# Editing a nanobody against an Inhibitor I9 domain-containing protein

The target is an Inhibitor I9 domain-containing protein from Bacteroidales.

Target sequence: MDKISFELQREMNSRPFGEFDVIITLMEGVNADSLNLKSYRVLMSNILAARLTAKEVQALAQNEGVEAIEPDAQVGIL

Starting nanobody: EVQLLESGGGEVQPGGSLRLSCAASGFTSSDALMSWYRQAPGKQREWVSVILPSGRKYYAESVKGRFTISRDNAKNTLYLQMSSLRAEDTAVYYCAKIVTRDGGIYVYWGQGTLVTVKP

Backbone model:
Amino acid sequence: MDKISFELQREMNSRPFGEFDVIITLMEGVNADSLNLKSYRVLMSNILAARLTAKEVQALAQNEGVEAIEPDAQVGIL
Amino acid sequence: EVQLLESGGGEVQPGGSLRLSCAASGFTSSDALMSWYRQAPGKQREWVSVILPSGRKYYAESVKGRFTISRDNAKNTLYLQMSSLRAEDTAVYYCAKIVTRDGGIYVYWGQGTLVTVKP
Repeated sequence: MDKISFELQREMNSRPFGEFDVIITLMEGVNADSLNLKSYRVLMSNILAARLTAKEVQALAQNEGVEAIEPDAQVGIL
Repeated sequence: EVQLLESGGGEVQPGGSLRLSCAASGFTSSDALMSWYRQAPGKQREWVSVILPSGRKYYAESVKGRFTISRDNAKNTLYLQMSSLRAEDTAVYYCAKIVTRDGGIYVYWGQGTLVTVKP
């Protein structure tokens, strides 16, 4: 809950079966491969970009290695 | 059109301070992943710092505790406050907007501003 930004939670509530472009921030020293993501891009340091379902976002929020998940503030997921 | 214009570079003594500015236009910088990079003569461009739309800030290990990224949303302007400058900080500093779409990463660059730390 605290890891998922209010904005992202609102987007997921409005489109529960959609996909979302997100920025994922990892705790220091965490290897992105440990997240079991199908696909992601490393932006810099411990910051990743990915396109995820709401279920995948919620699962990531339970991972101890994840510090925060927020919307990638691009044009929408249309 | 996305435009980024850096300023504030110059010559400084070791241990000195400078503040770099990046005036953004064509988008709202507080909605974007905004970053500073630098390129020393003969080296590859390297990441320095990023500020996320959430306001979270991250730094390369080489500048932690010496550099501070910030933004002024009313002026649509990104800053890099540099202190305790060293000779190895000499570089052209670039403002960047990082965009992730369609599985790719796209970077909009400014023209750069030169920082020279005198030996």

All structures and binding effects described here are computed predictions, not experimental measurements.

## P53->A

What P53->A does to predicted binding is strengthen it. In the binder's CDR2 loop, proline and alanine both merely graze target E70 and A73, so the contacts do not explain the gain. This variant becomes the parent sequence, on which further edits are made.

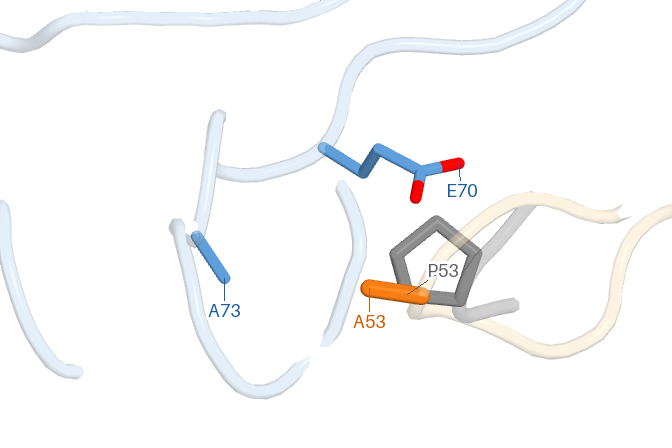
P53->A beside target E70 and A73, with the old side chain in gray, the new one in orange and target residues in blue. These views use one predicted model apiece and draw its polar contacts as dashes; the text counts only contacts that most of the models share.

## A53->M and I98->H

Together, A53->M and I98->H are predicted to be affinity-reducing. Methionine reaches target D72 and A73, and the CDR3 histidine presses against target M44, which isoleucine only brushes. However, binder T100 loses its packing against target L43. The larger side chains may disturb the surrounding fit, and neither is kept.

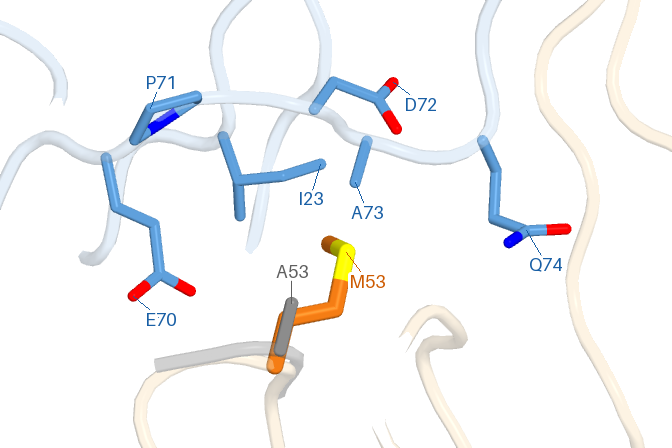
A53->M near target I23, E70, D72 and A73.

## R56->K, K97->R and G103->Y

The modelled outcome of R56->K, K97->R and G103->Y is a less stable complex. In CDR2, R56 forms a salt bridge with target E67 and lies against target A68. Lysine keeps the charge but holds neither contact. The two CDR3 positions make little or no contact before or after, so losing arginine is the likeliest cause. The parent sequence stays.

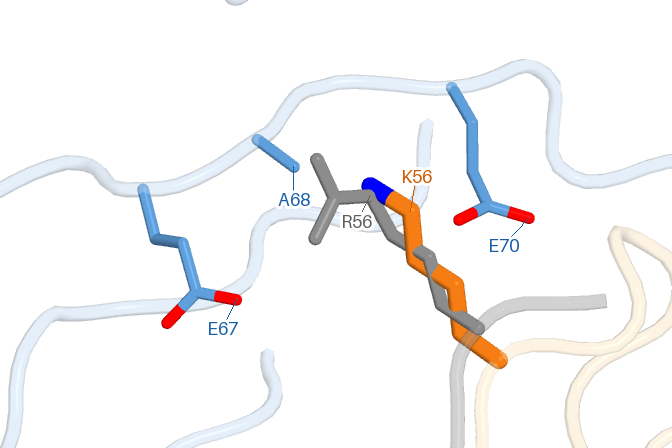
R56->K with target E67, A68 and E70.

## A53->W

With A53->W, the nanobody is expected to bind more loosely than the parent sequence. Tryptophan rests on target A73, which alanine hardly reaches, but the added contact brings no net benefit. This part of CDR2 seems to suit a compact side chain, and alanine remains.

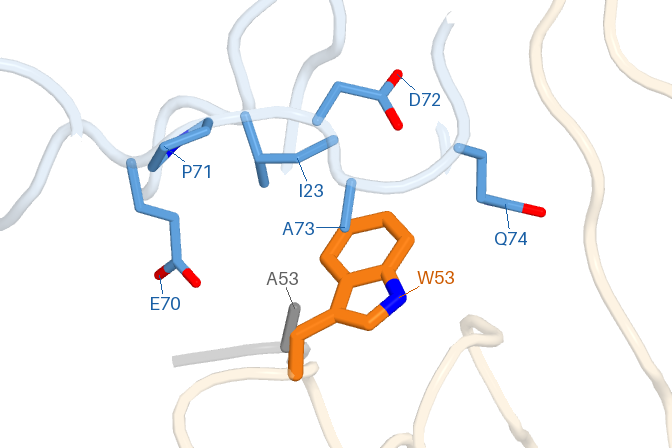
A53->W alongside target I23 and the stretch from E70 to Q74.

## R56->K and Y58->W

The pair R56->K and Y58->W weakens predicted affinity. In CDR2, Y58 packs against target T25 and I47 and hydrogen-bonds to target E67. Tryptophan extends the packing to target N46 and E67 but lacks that bond, while lysine again gives up the salt bridge. A broader ring apparently cannot replace these polar links, and both edits are dropped.

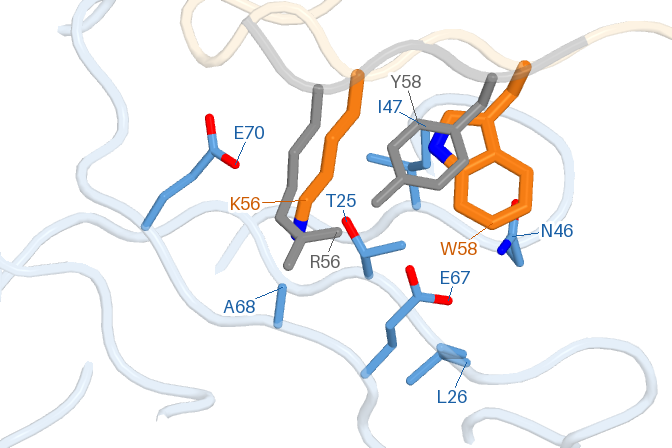
Y58->W and R56->K among target T25, N46, I47, E67 and A68.

## A32->Q, S54->H and Y108->A

Predicted affinity for the variant with A32->Q, S54->H and Y108->A falls sharply. S54 in CDR2 hydrogen-bonds to target E70 through both backbone and side chain, whereas histidine only skims it. Q32 in CDR1 lightly touches target A73 and Q74, and CDR3 position 108 has no lasting contact either way. Losing serine's close fit to the carboxylate is a plausible cause, though the other edits may contribute. None is kept.

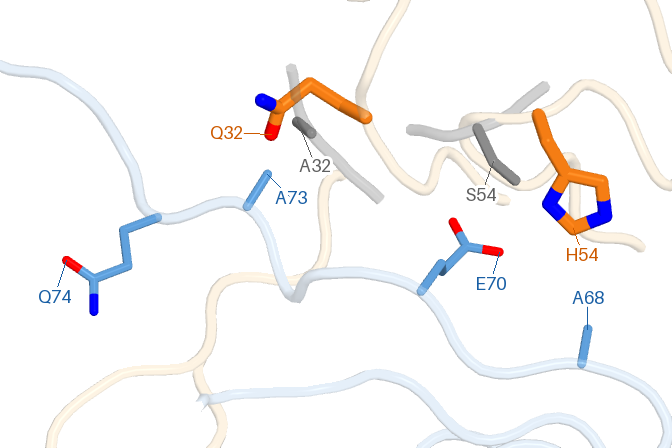
S54->H and A32->Q with target A68, E70, A73 and Q74.

## Y58->W, I98->L and Y108->W

What Y58->W, I98->L and Y108->W do to modelled binding is weaken it. W58 still covers target T25 and I47 but loses the hydrogen bond to target E67. In CDR3, position 98 still just grazes target M44, and position 108 stays unengaged. Suspicion again falls on the missing tyrosine hydroxyl, and the parent sequence is unchanged.

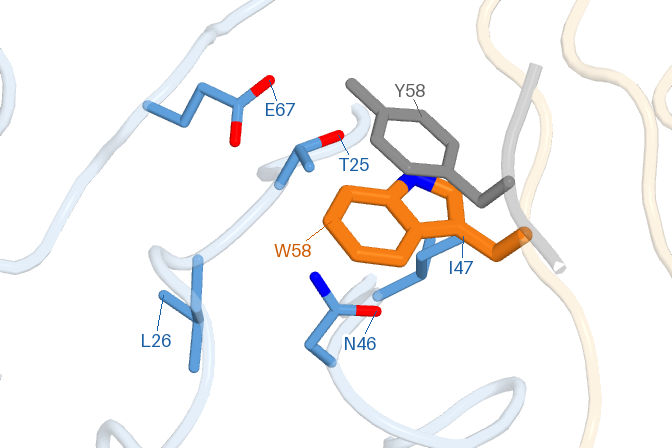
Y58->W beside target T25, N46, I47 and E67.

## G103->D and I105->F

The CDR3 edits G103->D and I105->F are predicted to be affinity-enhancing. Phenylalanine retains isoleucine's packing against target L43 but not R41. Aspartate, like glycine, only brushes target R41, although its negative charge may suit that positive neighbor.

Elsewhere, binder L33, I98 and T100 gain packing against target I23, M44 and D72, respectively. Neither edit can take the credit alone, and both enter the parent sequence.

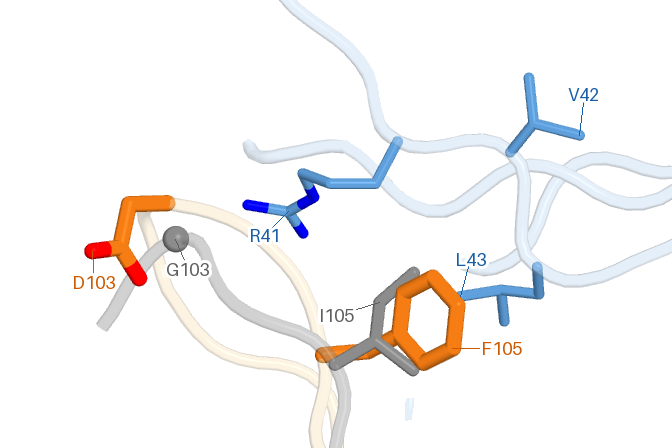
I105->F and G103->D next to target R41, V42 and L43.

## G104->Y

The computed outcome of G104->Y is a destabilized complex. This CDR3 position makes only glancing contact with target R41, with or without the ring, and binder T100 stops packing against target D72. Glycine's flexibility may help the loop settle, so its replacement could cost contacts nearby. G104 stays.

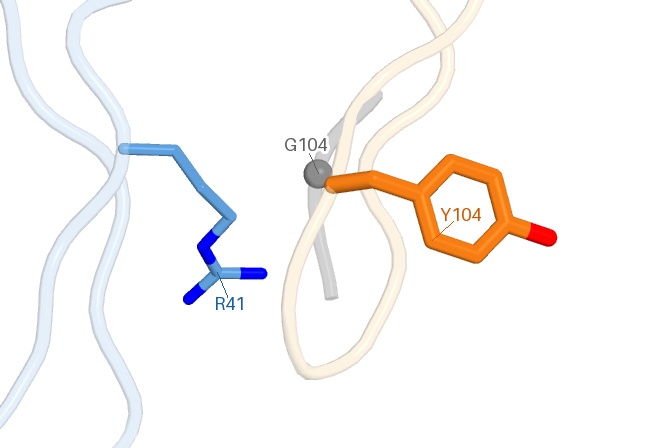
G104->Y near target R41.

## D31->V and G104->E

With D31->V and G104->E, the nanobody is expected to bind far more loosely than the parent sequence. CDR1 position 31 remains at the fringe of target A73, and E104 finds no steady partner despite the nearby target R41.

Binder F27 and T28 gain contacts with target I77 and G76, but binder L33 and T100 lose their packing against target I23 and A49. Removing glycine may again distort CDR3. Neither edit carries forward.

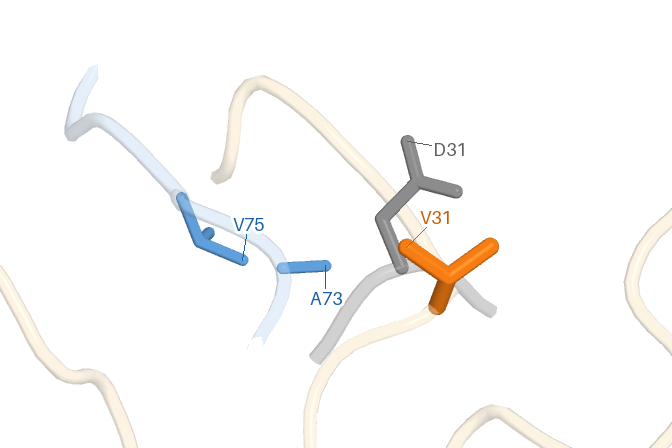
D31->V with target A73 and V75.

## A53->P

Restoring proline with A53->P leaves predicted affinity about where it is. Either residue only skims target E70, while binder A32 and K97 pick up contacts with target Q74. Alanine's earlier advantage thus seems to depend on the surrounding sequence. The parent sequence keeps A53.

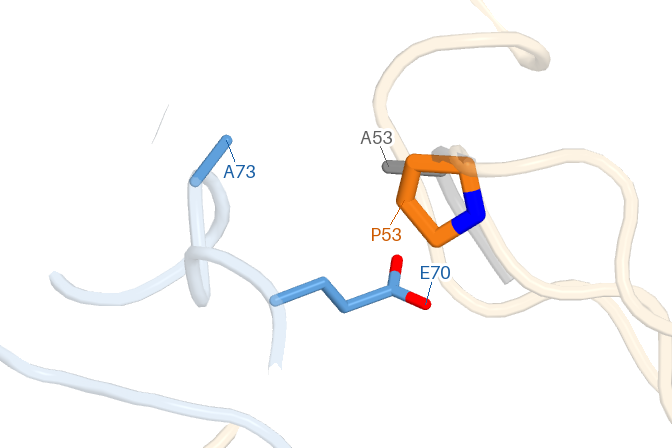
A53->P beside target E70 and A73.

## S35->L, A53->K and T100->N

Predicted affinity drops steeply with S35->L, A53->K and T100->N. In the parent sequence, S35 in CDR1 and A53 make only faint contact, while T100 in CDR3 nestles against target L43, A49 and D72 and hydrogen-bonds to that aspartate. The variant cannot be placed reliably on the target, so there are no new contacts to interpret. All three edits are discarded.

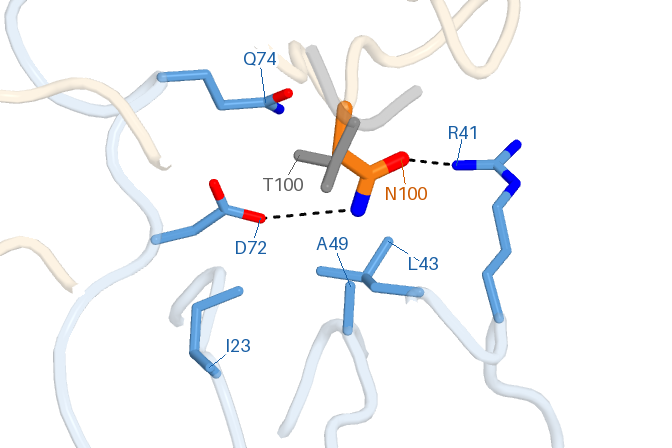
T100->N with target L43, A49, D72 and neighboring residues.

## T100->D

What T100->D does to predicted binding is weaken it greatly. Aspartate gains a salt bridge with target R41, but gives up threonine's packing and hydrogen bond and puts a negative charge near target D72. Binder I98 also loses its packing against target M44. The site appears to need a small, neutral hydrogen-bond donor with some nonpolar surface. T100 is retained.

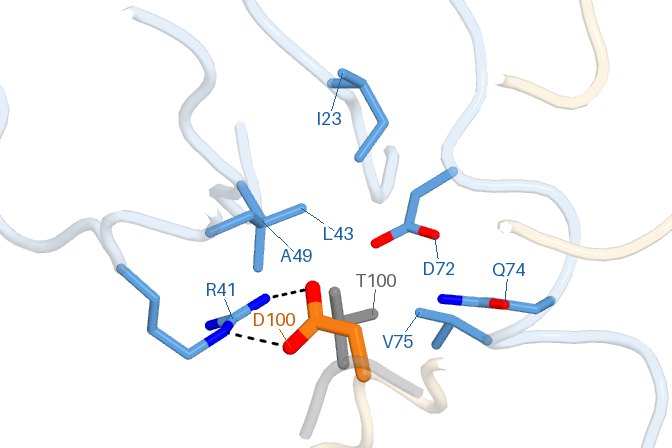
T100->D among target R41, L43, A49 and D72.

## I98->T, D102->S and Y108->L

The CDR3 edits I98->T, D102->S and Y108->L are predicted to be strongly affinity-reducing. I98 lies against target L43 and M44, while the smaller, more polar threonine holds only L43. Position 102 loses a backbone hydrogen bond to target R41, and position 108 its light touch on target I77.

Binder T100 also lifts off target L43 and A49, suggesting that the loop's hydrophobic grip loosens. The parent sequence stands.

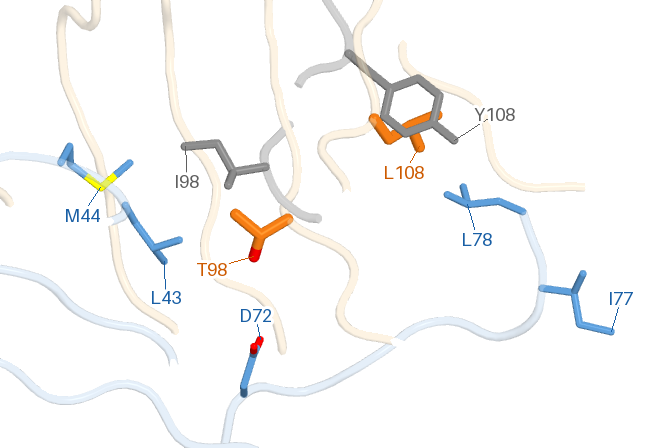
I98->T and Y108->L with target L43, M44 and I77.

## A32->G, A53->P and F105->I

The modelled outcome of A32->G, A53->P and F105->I is a more stable complex. P53 now sits against target I23, and I105 packs against target R41 as well as L43. G32 only grazes target V75, where alanine has no steady contact, but nearby CDR1 residues engage: binder F27 meets target I77, and binder T28 hydrogen-bonds to the backbone of target G76.

Binder L33, W47 and Y58 each give up some packing. Glycine may let CDR1 settle along the target's tail, though its effect is not isolated. All three edits join the parent sequence.

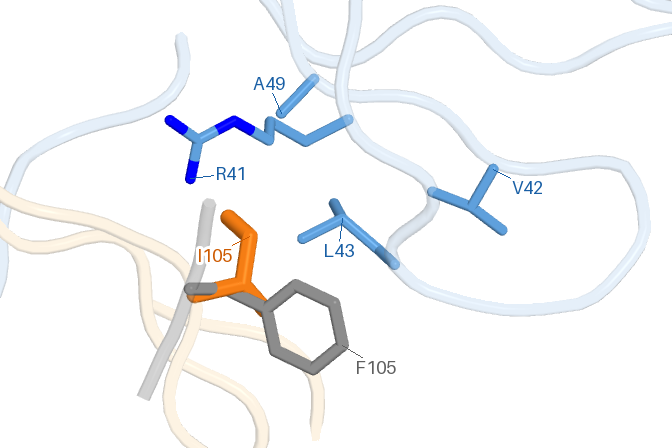
F105->I beside target R41, V42, L43 and A49.

## G32->S and Y58->R

With G32->S and Y58->R, the nanobody is expected to be a looser binder than the parent sequence. Arginine forms a salt bridge with target E67, bonds to the backbone of target L26 and leans on target I47, but loses tyrosine's packing against target T25.

Serine brushes target V75 just as glycine does, yet binder V2, G26 and F27 lose contacts along the target's tail. Either edit could be responsible, and neither is kept.

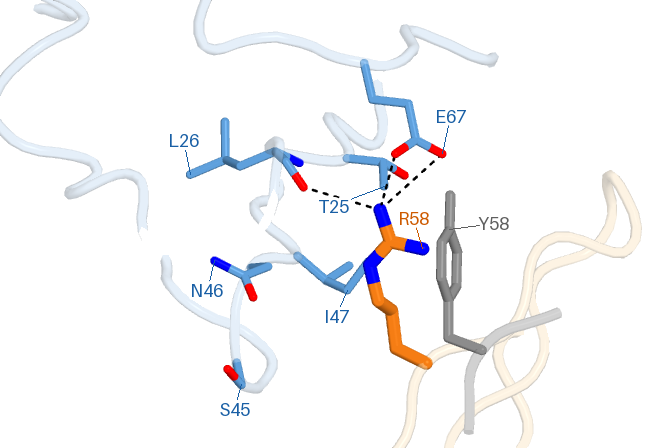
Y58->R among target T25, L26, I47 and E67.

## D102->G

D102->G weakens predicted affinity for the target. The CDR3 aspartate hardly touches target Q74, whereas glycine makes backbone hydrogen bonds to target R41 and Q74, and its loop neighbors gain contacts too. These gains do not explain the decline, although a more flexible loop might be costlier to order. D102 stays.

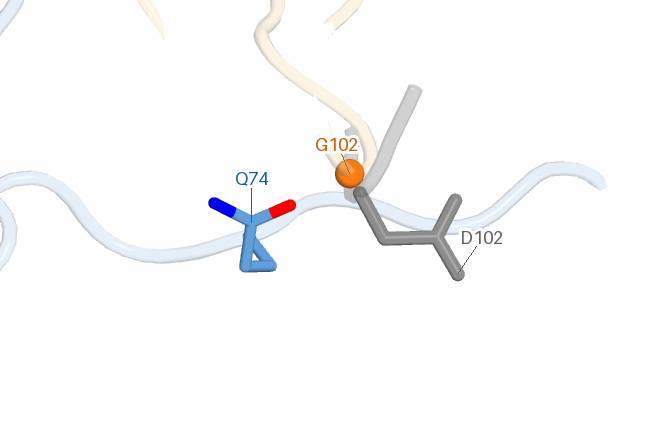
D102->G next to target Q74.

## The final design

The best design is the variant made by A32->G, A53->P and F105->I, and its sequence is: EVQLLESGGGEVQPGGSLRLSCAASGFTSSDGLMSWYRQAPGKQREWVSVILPSGRKYYAESVKGRFTISRDNAKNTLYLQMSSLRAEDTAVYYCAKIVTRDDGIYVYWGQGTLVTVKP

Positions 53 and 105 are back to their starting residues, so the net edits are just A32->G and G103->D. Together they give far better predicted binding than the starting nanobody, with a confidently modelled interface.

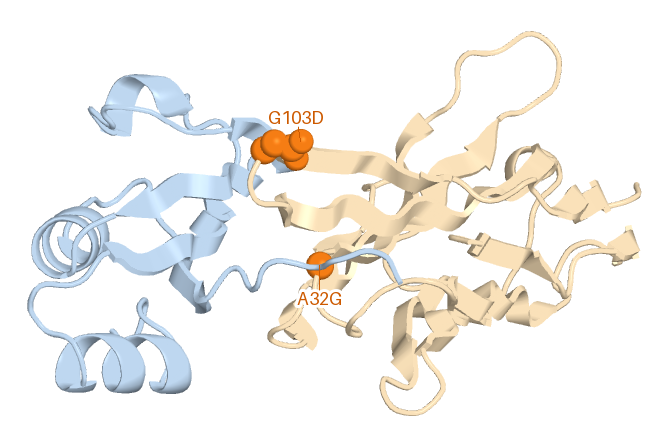
The final complex, with the target in pale blue, the binder in pale orange and the side chains that differ from the start as orange spheres.

## What this target wants from a binder

The predictions favor precise polar partners for the target's acidic residues. Binder R56 and Y58 supply a salt bridge and a hydrogen bond to target E67, the small hydroxyl side chain of S54 meets target E70, and neutral T100 bonds to target D72.

They also favor nonpolar cover for target L43 and M44, provided by binder L33, W47, V50, I98 and I105, with phenylalanine also accepted at 105. Along the target's tail, binder G26, T28 and V99 take part in the fit, G26 and T28 through backbone pairing and V99 against target V75, while binder V2, F27, R101 and Y108 surround target I77.

In the binder's loops, the predictions favor G32 together with D103, aspartate at 102, glycine at 104 and a compact alanine or proline at 53. They argue against bulk at 53 and negative charge at 100. Less directly, since those edits come only in combinations, they also argue against replacing S54, R56, Y58 or I98. Extra contacts at one position are a poor guide to predicted affinity, especially when established ones are lost.